# Nanobody mutations at the surface of a PilZ domain-containing protein

The target was a PilZ domain-containing protein from Microvirga.

Target sequence: MSLGLPERRSDARFATMLEGWIRDTESKACIECSVWDLSQSGVRLVISGSADVPLEFELEIPDAGATAMTRLVWTDGTHYGARFTS

Starting nanobody, numbered sequentially rather than by an antibody scheme: QLQLVESGGGLVQAGGSLRLSCTASGRNYVMGWFRQGPGKEREFVALIGDIIIMTYYADSVKGRFTISRDNAKNTLYLQMNSLKSEDTAVYYCAASKYVSVSISAYSYWGKGTRVTVSS

The two are predicted to dock like this:
Amino acid sequence: MSLGLPERRSDARFATMLEGWIRDTESKACIECSVWDLSQSGVRLVISGSADVPLEFELEIPDAGATAMTRLVWTDGTHYGARFTS
Amino acid sequence: QLQLVESGGGLVQAGGSLRLSCTASGRNYVMGWFRQGPGKEREFVALIGDIIIMTYYADSVKGRFTISRDNAKNTLYLQMNSLKSEDTAVYYCAASKYVSVSISAYSYWGKGTRVTVSS
Repeated sequence: MSLGLPERRSDARFATMLEGWIRDTESKACIECSVWDLSQSGVRLVISGSADVPLEFELEIPDAGATAMTRLVWTDGTHYGARFTS
Repeated sequence: QLQLVESGGGLVQAGGSLRLSCTASGRNYVMGWFRQGPGKEREFVALIGDIIIMTYYADSVKGRFTISRDNAKNTLYLQMNSLKSEDTAVYYCAASKYVSVSISAYSYWGKGTRVTVSS
């Protein structure tokens, strides 16, 4: 299982269903997403609607009090893998 | 600033194959193919990422068309197999900073290359 992570992954189980917001700094568009996987270097996002997802964006996770600059790495159209760019 | 130049269009019989090319200068764009058939609105065909690992296809072309990219040559390809008369259209190469199937998300467009599929 890819979840063979440190014990913080047990705590992140609740975080893997956190509400997130993709903020396009250019257009000010704001896209609601679900944060399914969160690590120090990256995240997996789920977007249920049709949206123009920017290749680079600010990710806000209100319940975690976190905001990070983020870049897409892959997608299948519903799931989006992304990396934090610090 | 980004220039897109399509080539490879032509006349082909139904059931045949054709490969379109698009030369582009630039990195970190989602590249797409769109098409506009006679009397129709321009519609999405396929897209592929650069740094982002992805491809996505319109339902009408899945299994028949393959989008690919050679970043060393700054060239986007659309391999079209099992062509149908419904595939007759002007095909456009386009580029976007967004993952999107919507025409409005694409900021750069080529002039198009015509594909005619005869029965």

All structures here were predicted, and every judgment about binding was computed from them rather than measured.

## The loop around target D52

The first candidate combined I51D and S102R. In the starting binder, I51 only grazed target V73, and S102 made similarly faint contact with target D52. Predicted affinity rose, and the candidate became the incumbent, the best design so far and the base for further mutations.

R102 formed a salt bridge with target D52 and lay against target S50, while D51 had no stable partner. Elsewhere, binder D50 gained a salt bridge to target R71, although binder N28 lost its hydrogen bond to target E56 and binder I52 left target L55 and L72. The new charge pairs plausibly helped, but neither mutation was tested alone.

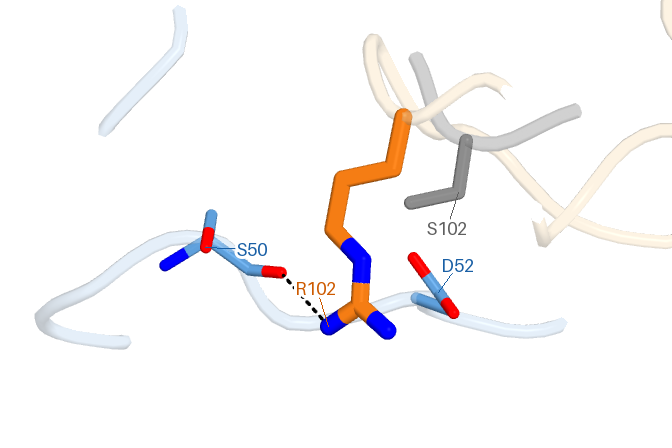
S102R beside target S50 and D52, with the old side chain in gray, the new one in orange and target residues in blue. Each close-up shows one of several predicted models, with close polar atoms joined by dashes; the text follows the consensus of the predictions, so the two can differ.

Candidate 2 introduced V99R and S100H. V99 had shared a backbone hydrogen bond with target V53 and touched target L72, while S100 had hydrogen-bonded to target D52. Predicted affinity fell sharply, and both mutations were dropped. The complex could not be modelled reliably, so there were no new contacts to inspect. Both replacements were bulkier, and one brought a charge toward a nonpolar surface, which may have disrupted the fit.

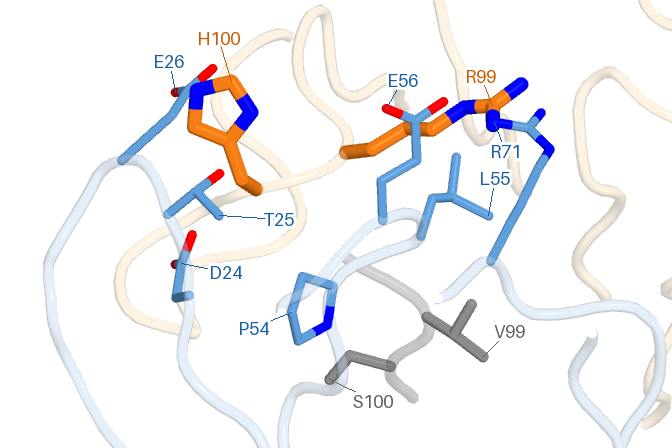
V99R and S100H laid onto the earlier design's pose, with target D24, E26, P54, L55, E56 and R71 among the residues drawn.

S100F was then tried alone, replacing the serine that nestled against target D52 and hydrogen-bonded to it. The mutation was computed to be strongly unfavorable, and no convincing binding arrangement emerged. Here the cost belonged to a single position. Phenylalanine has no hydroxyl to offer a carboxylate, and its ring probably needed more room than the site allowed.

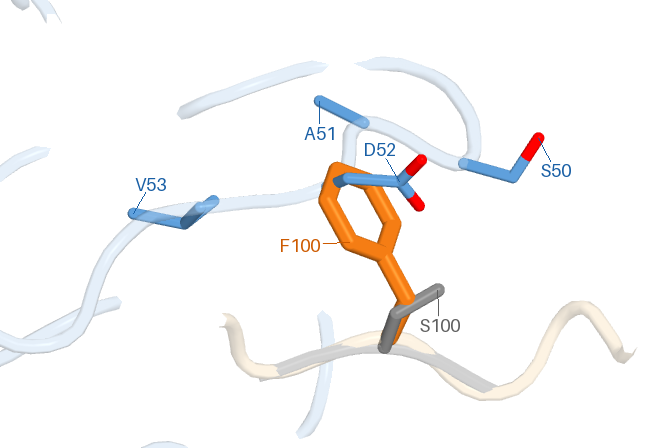
S100F with target S50, A51, D52 and V53.

## The target's L72–T75 strand and neighboring loops

Candidate 4 carried M54V, shortening a binder side chain that had rested on target W74 and T75. This was predicted to be advantageous, and V54 entered the incumbent. The valine contacted target L72 and V73 instead, while binder V99 picked up target L55 and binder K97 lost its backbone hydrogen bond to that residue. Valine is less flexible than methionine and favors extended backbones, which may have suited a position alongside a target strand.

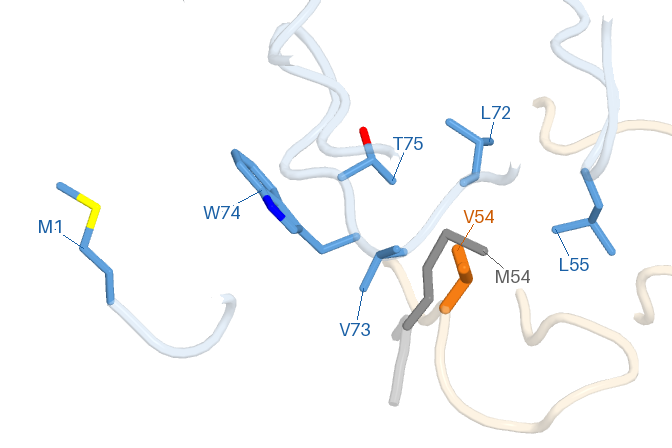
M54V with target L55 and the strand residues L72, V73, W74 and T75.

Next, V99F was paired with R102S. Besides its backbone bond to target V53, V99 now touched target L55 and L72, and R102 held the salt bridge to target D52. The pair was predicted to be severely damaging and was not kept. With no dependable model of the complex, the cause remained an inference: a ring could have crowded the valine's site, and serine could not replace the arginine's charge.

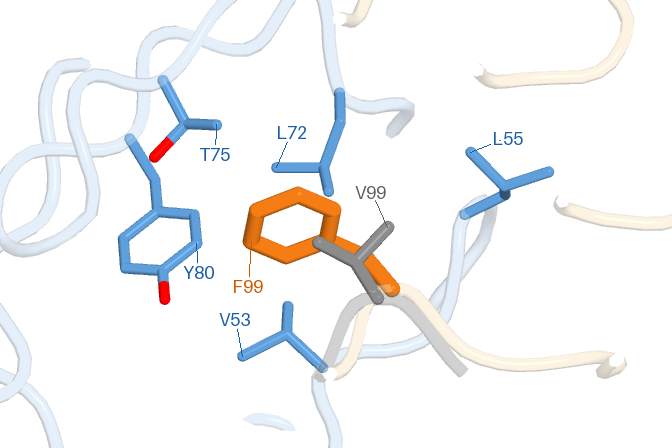
V99F among target V53, L55, L72, T75 and Y80.

Candidate 6 made two chemically conservative mutations, K97R and S100N. K97 had only brushed target E26, P54 and L55, whereas S100 had its hydrogen bond to target D52. A steep fall in predicted affinity left the incumbent in place, and the variant's position on the target was uncertain. Asparagine can donate hydrogen bonds, but it may have lacked serine's compact geometry. A contribution from K97R could not be excluded.

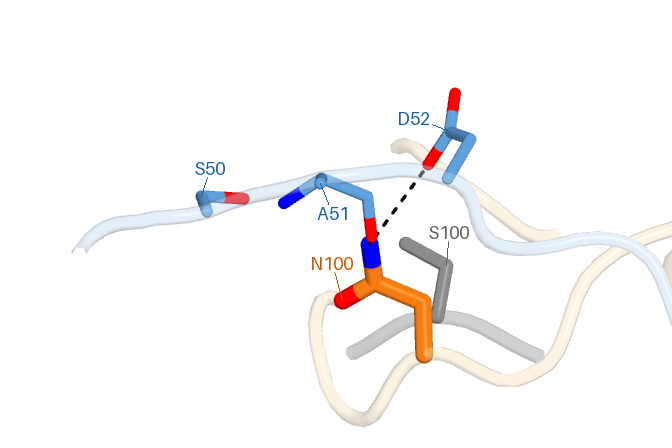
S100N next to target S50, A51 and D52.

V54I and Y98R came together in candidate 7. V54 had contacted target L72 and V73, while Y98 had hydrogen-bonded to target D24 and lain across target D52, V53 and P54. The combination was computed to be highly unfavorable and yielded no trustworthy complex. Exchanging a broad aromatic ring for a flexible, charged chain seemed the likelier cause, although the extra carbon at binder position 54 was never examined separately.

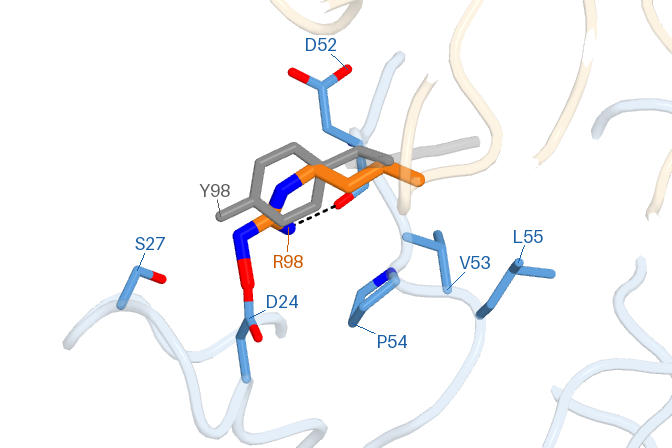
Y98R with target D24, S27, D52, V53, P54 and L55.

Candidate 8 joined Y56K to S100M. Binder Y56 had covered target T75, D76 and G77, and S100 was still bonded to target D52. Predicted affinity fell far below the incumbent's, and the binder could not be placed with confidence. Methionine, like phenylalanine, added bulk while removing the hydroxyl, so it may have met the same difficulty. Losing the tyrosine ring could also have mattered.

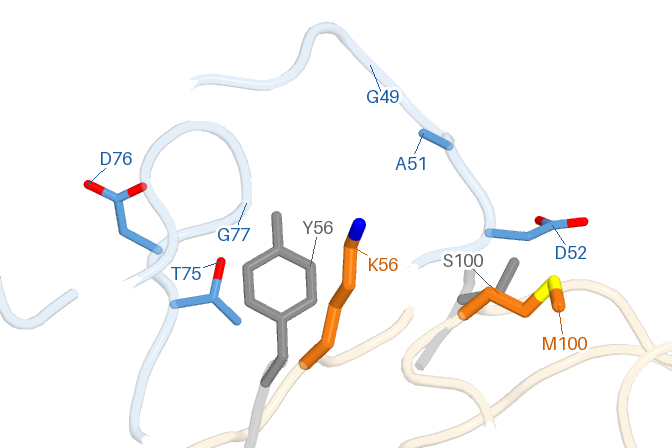
Y56K and S100M with target G49, A51, D52, T75, D76 and G77.

In candidate 9 the mutations were G49D and Y98F. Binder G49 had made marginal contact with target L55, and Y98 reached target D24 through its hydroxyl. The result was computed to be unfavorable, though less so than the preceding candidate, and was set aside.

F98 retained the contacts with target D52, V53 and P54 but lost target D24. Binder D49 gained a salt bridge to target R71 and pressed against target L55. The missing hydrogen bond, or the cost of putting a carboxylate beside a leucine, may have outweighed the new charge pair.

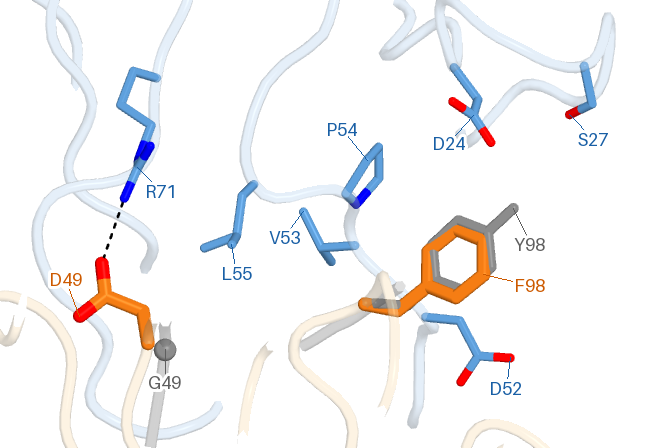
Y98F and G49D with target D24, D52, V53, P54, L55 and R71.

## The surface near target G77 and R71

Candidate 10 brought Y56Q and V101T. Y56 had lain along target T75, D76 and G77, while V101 had scarcely reached target S50. Together they were computed to be favorable, and both were carried forward.

Q56 kept only a glancing contact with target G77, and T101 had no persistent partner. Binder I52, however, settled against target L55, L72 and V73, as binder V54 left the latter two and binder D50 lost its salt bridge to target R71. The benefit may have come indirectly, through better seating of I52, and could not be assigned to either mutation.

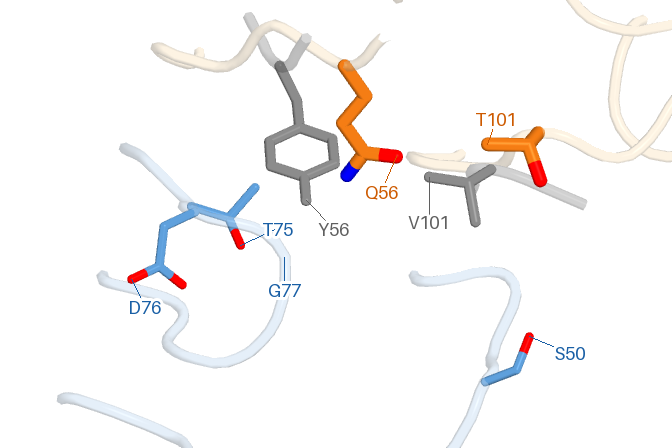
Y56Q and V101T with target S50, T75, D76 and G77.

D51V and Q56R followed in candidate 11. Binder D51 had only skimmed target R71 and V73, as Q56 had target G77. Predicted affinity rose, making this the new incumbent. V51 remained in faint contact with target V73, and R56 with target G77, so the contacts did not explain the gain. Both mutations made the binder more positive, which might have suited a site bordered by acidic residues.

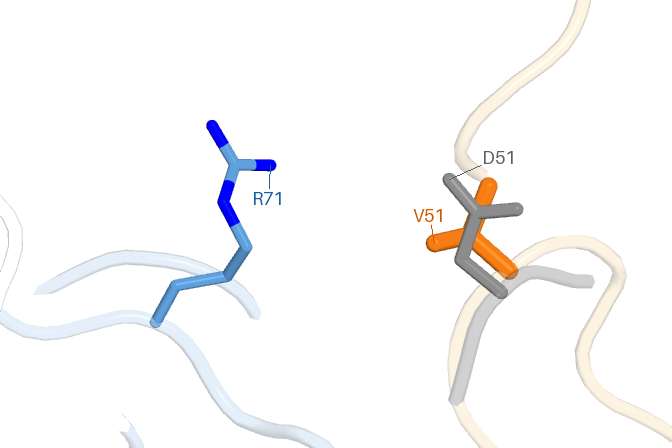
D51V shown with target R71.

## Side chains facing target D52–L55 and V73–T75

Candidate 12 tested S100K alone, placing a positive charge where serine had hydrogen-bonded to target D52. It was predicted to be very damaging and was discarded. K100 did form a salt bridge with target D52, but binder I53 lost its backbone bond to target T75 and its contact with target W74, and binder V54 also left T75. Accommodating the long lysine apparently disturbed the strand pairing, a cost that complementary charge did not repay.

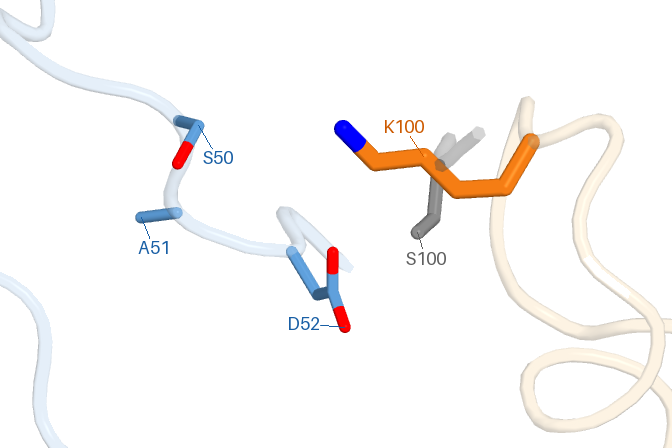
S100K beside target S50, A51 and D52.

I53G and R56Y made up candidate 13. Binder I53 had formed backbone hydrogen bonds with target V73 and T75 and leaned on target W74, while R56 had hardly met target G77. Predicted affinity fell by a wide margin. G53 kept only slight contact with the strand, and binder I52 lost target L55, L72 and W74, although Y56 reached target D76 and G77. Glycine can make the same backbone bonds in principle, but its flexibility and missing side chain probably loosened this segment.

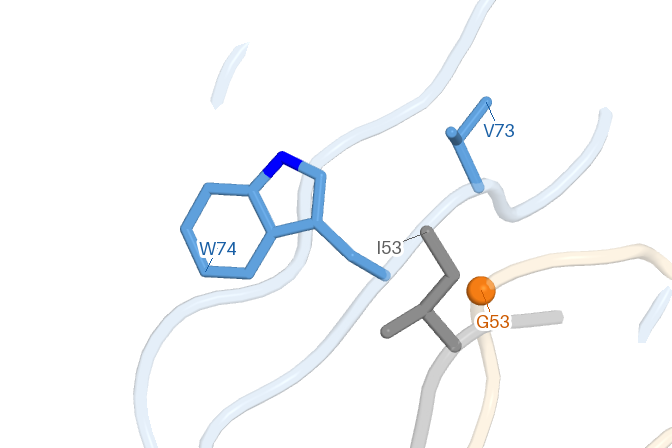
I53G alongside target V73 and W74.

Candidate 14 changed the same isoleucine, with its backbone bonds and its contact with target W74, through the single mutation I53F. This was predicted to be tolerated, with essentially no change, so the incumbent kept I53. F53 preserved both the bonds to target V73 and T75 and the contact with W74. The ring seemed to do the isoleucine's job without adding anything.

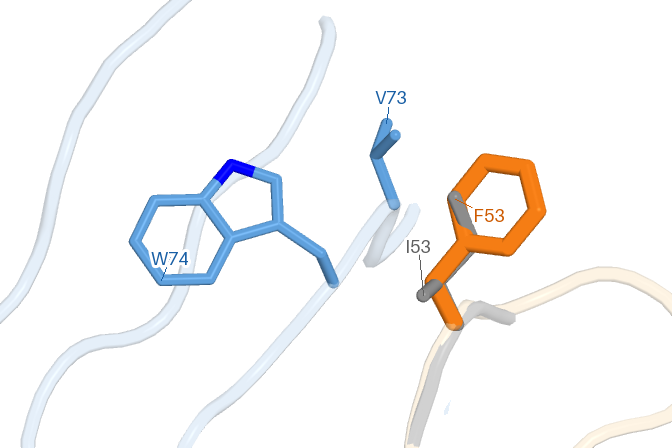
I53F alongside target V73 and W74.

In candidate 15, R56Y was combined with Y98L. R56 had been just within reach of target G77, whereas Y98 had engaged target D24, D52, V53 and P54. The pair was computed to be markedly unfavorable. Y56 found no lasting contact, and L98 kept the loop residues but lost target D24, as F98 had. That repeated loss pointed toward the tyrosine's hydrogen bond, but R56Y had also appeared in candidate 13 and might have shared the blame.

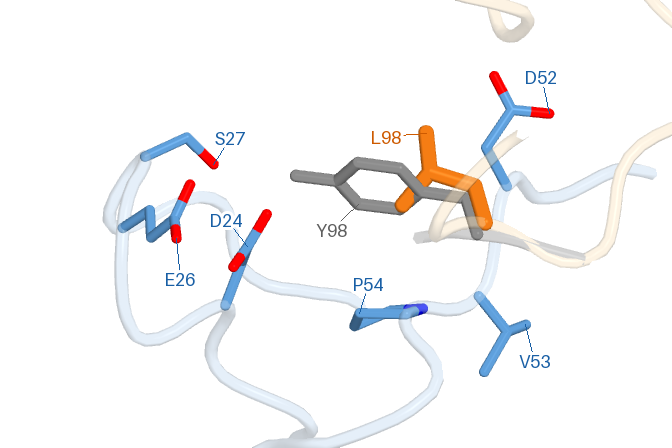
Y98L with target D24, E26, S27, D52, V53 and P54.

Candidate 16 introduced two aromatic residues, I53W and S100Y. I53 had paired with the target strand at V73 and T75, and S100 had bonded to target D52. Predicted affinity fell heavily, and no credible bound structure was obtained. Given the result for S100F, tyrosine at position 100 could have been enough to cause this, so little could be concluded about tryptophan at position 53.

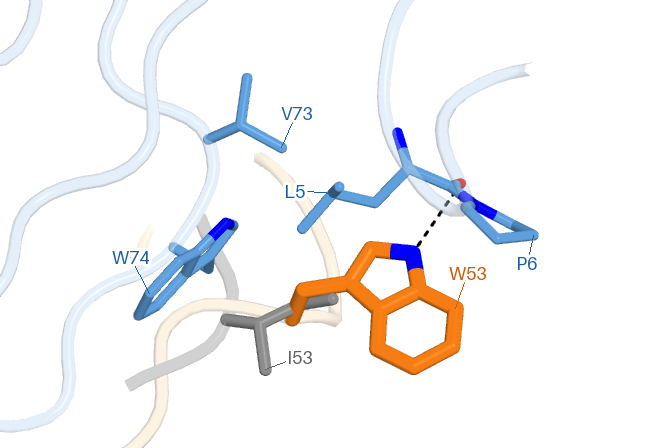
I53W with target L5, P6, V73 and W74.

V99W stood alone in candidate 17. In the incumbent, V99 made its backbone bond to target V53 and touched target T75. The mutation was predicted to be strongly damaging. W99 kept both interactions, yet binder I52 lost target L55 and L72, and binder I53 lost its backbone bond to target V73. The large indole probably displaced the neighboring binder segment, a reading consistent with the candidates containing V99R and V99F.

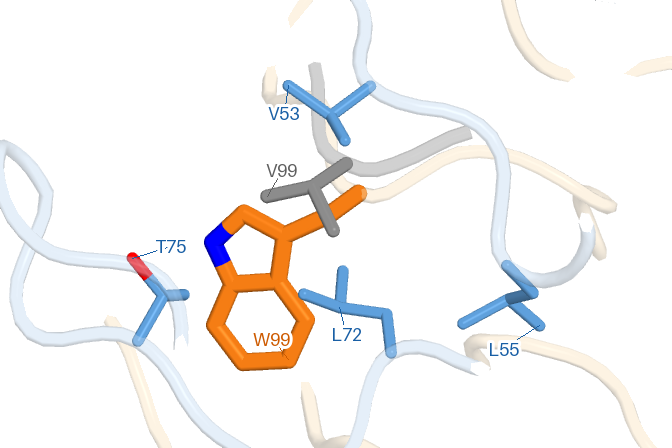
V99W among target V53, L55, L72 and T75.

Candidate 18 paired I52V with R102Q. Binder I52 had sat among target L55, L72, V73 and W74, and R102 had formed the salt bridge to target D52. Predicted affinity fell, and the incumbent stayed. V52 reached the same hydrophobic residues, while Q102 made only fleeting contact with target D52. The lost charge pair was the most visible explanation, though the smaller valine may also have filled its site less completely.

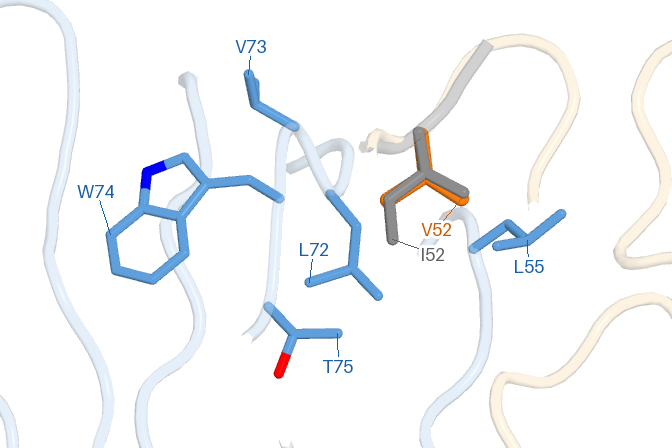
I52V with target L55, L72, V73, W74 and T75.

N28V and I53L were combined in candidate 19. Binder N28 had lightly touched target L55 and E56, while I53 had bonded to the target strand and rested against its W74. This candidate was computed to be much less favorable than the incumbent, and its binding geometry remained unresolved. Leucine favors strands less than isoleucine or phenylalanine does, but N28V might equally have altered its own loop, so the cause stayed open.

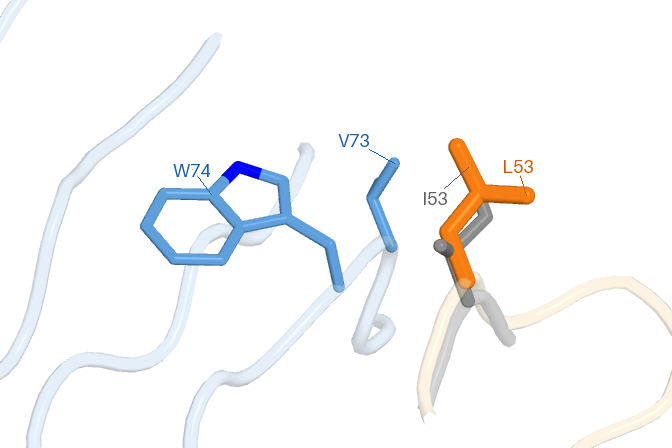
I53L alongside target V73 and W74.

## The interface as a whole

The best design overall was candidate 11, whose predicted affinity was far above that of the start and whose interface was modelled with confidence. Its net mutations were I51V, M54V, Y56R, V101T and S102R.

Final sequence: QLQLVESGGGLVQAGGSLRLSCTASGRNYVMGWFRQGPGKEREFVALIGDVIIVTRYADSVKGRFTISRDNAKNTLYLQMNSLKSEDTAVYYCAASKYVSTRISAYSYWGKGTRVTVSS

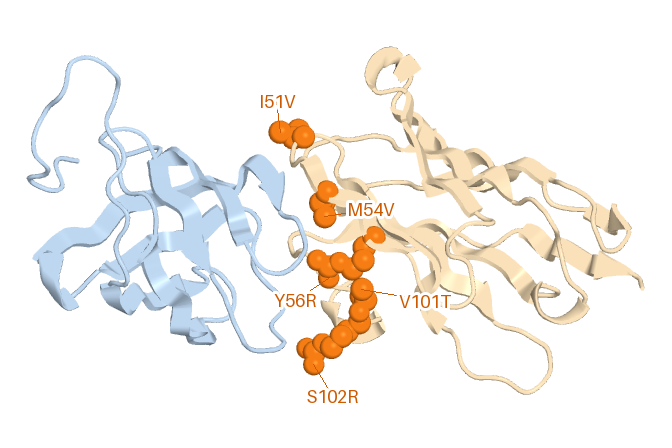
The whole final complex, with the target in pale blue, the binder in pale orange and side chains that differ from the start as orange spheres.

The predictions favored a binder that paired its backbone with the target's in two places. In the first, binder I53 bonded to target V73 and T75, and either isoleucine or phenylalanine served to cover target W74. Beside it, hydrophobic I52 occupied the patch formed by target L55, L72, V73 and W74, and valine was preferred to methionine at binder position 54.

In the second, binder K97 and V99 bonded to the backbone of target L55 and V53, with binder V30 also resting on L55. The favored side chains were a tyrosine at 98 to reach target D24, a compact valine at 99, a small serine at 100 to hydrogen-bond with target D52, and an arginine at 102 to pair with the same aspartate. The support for I52, Y98 and R102 came from contacts and paired mutations, so it was less direct.

The clearest thing to avoid was added bulk at binder positions 99 and 100, followed by glycine at 53 and loss of the tyrosine at 98. In these models, a new salt bridge did not compensate for disturbing the backbone pairing and the close packing around it.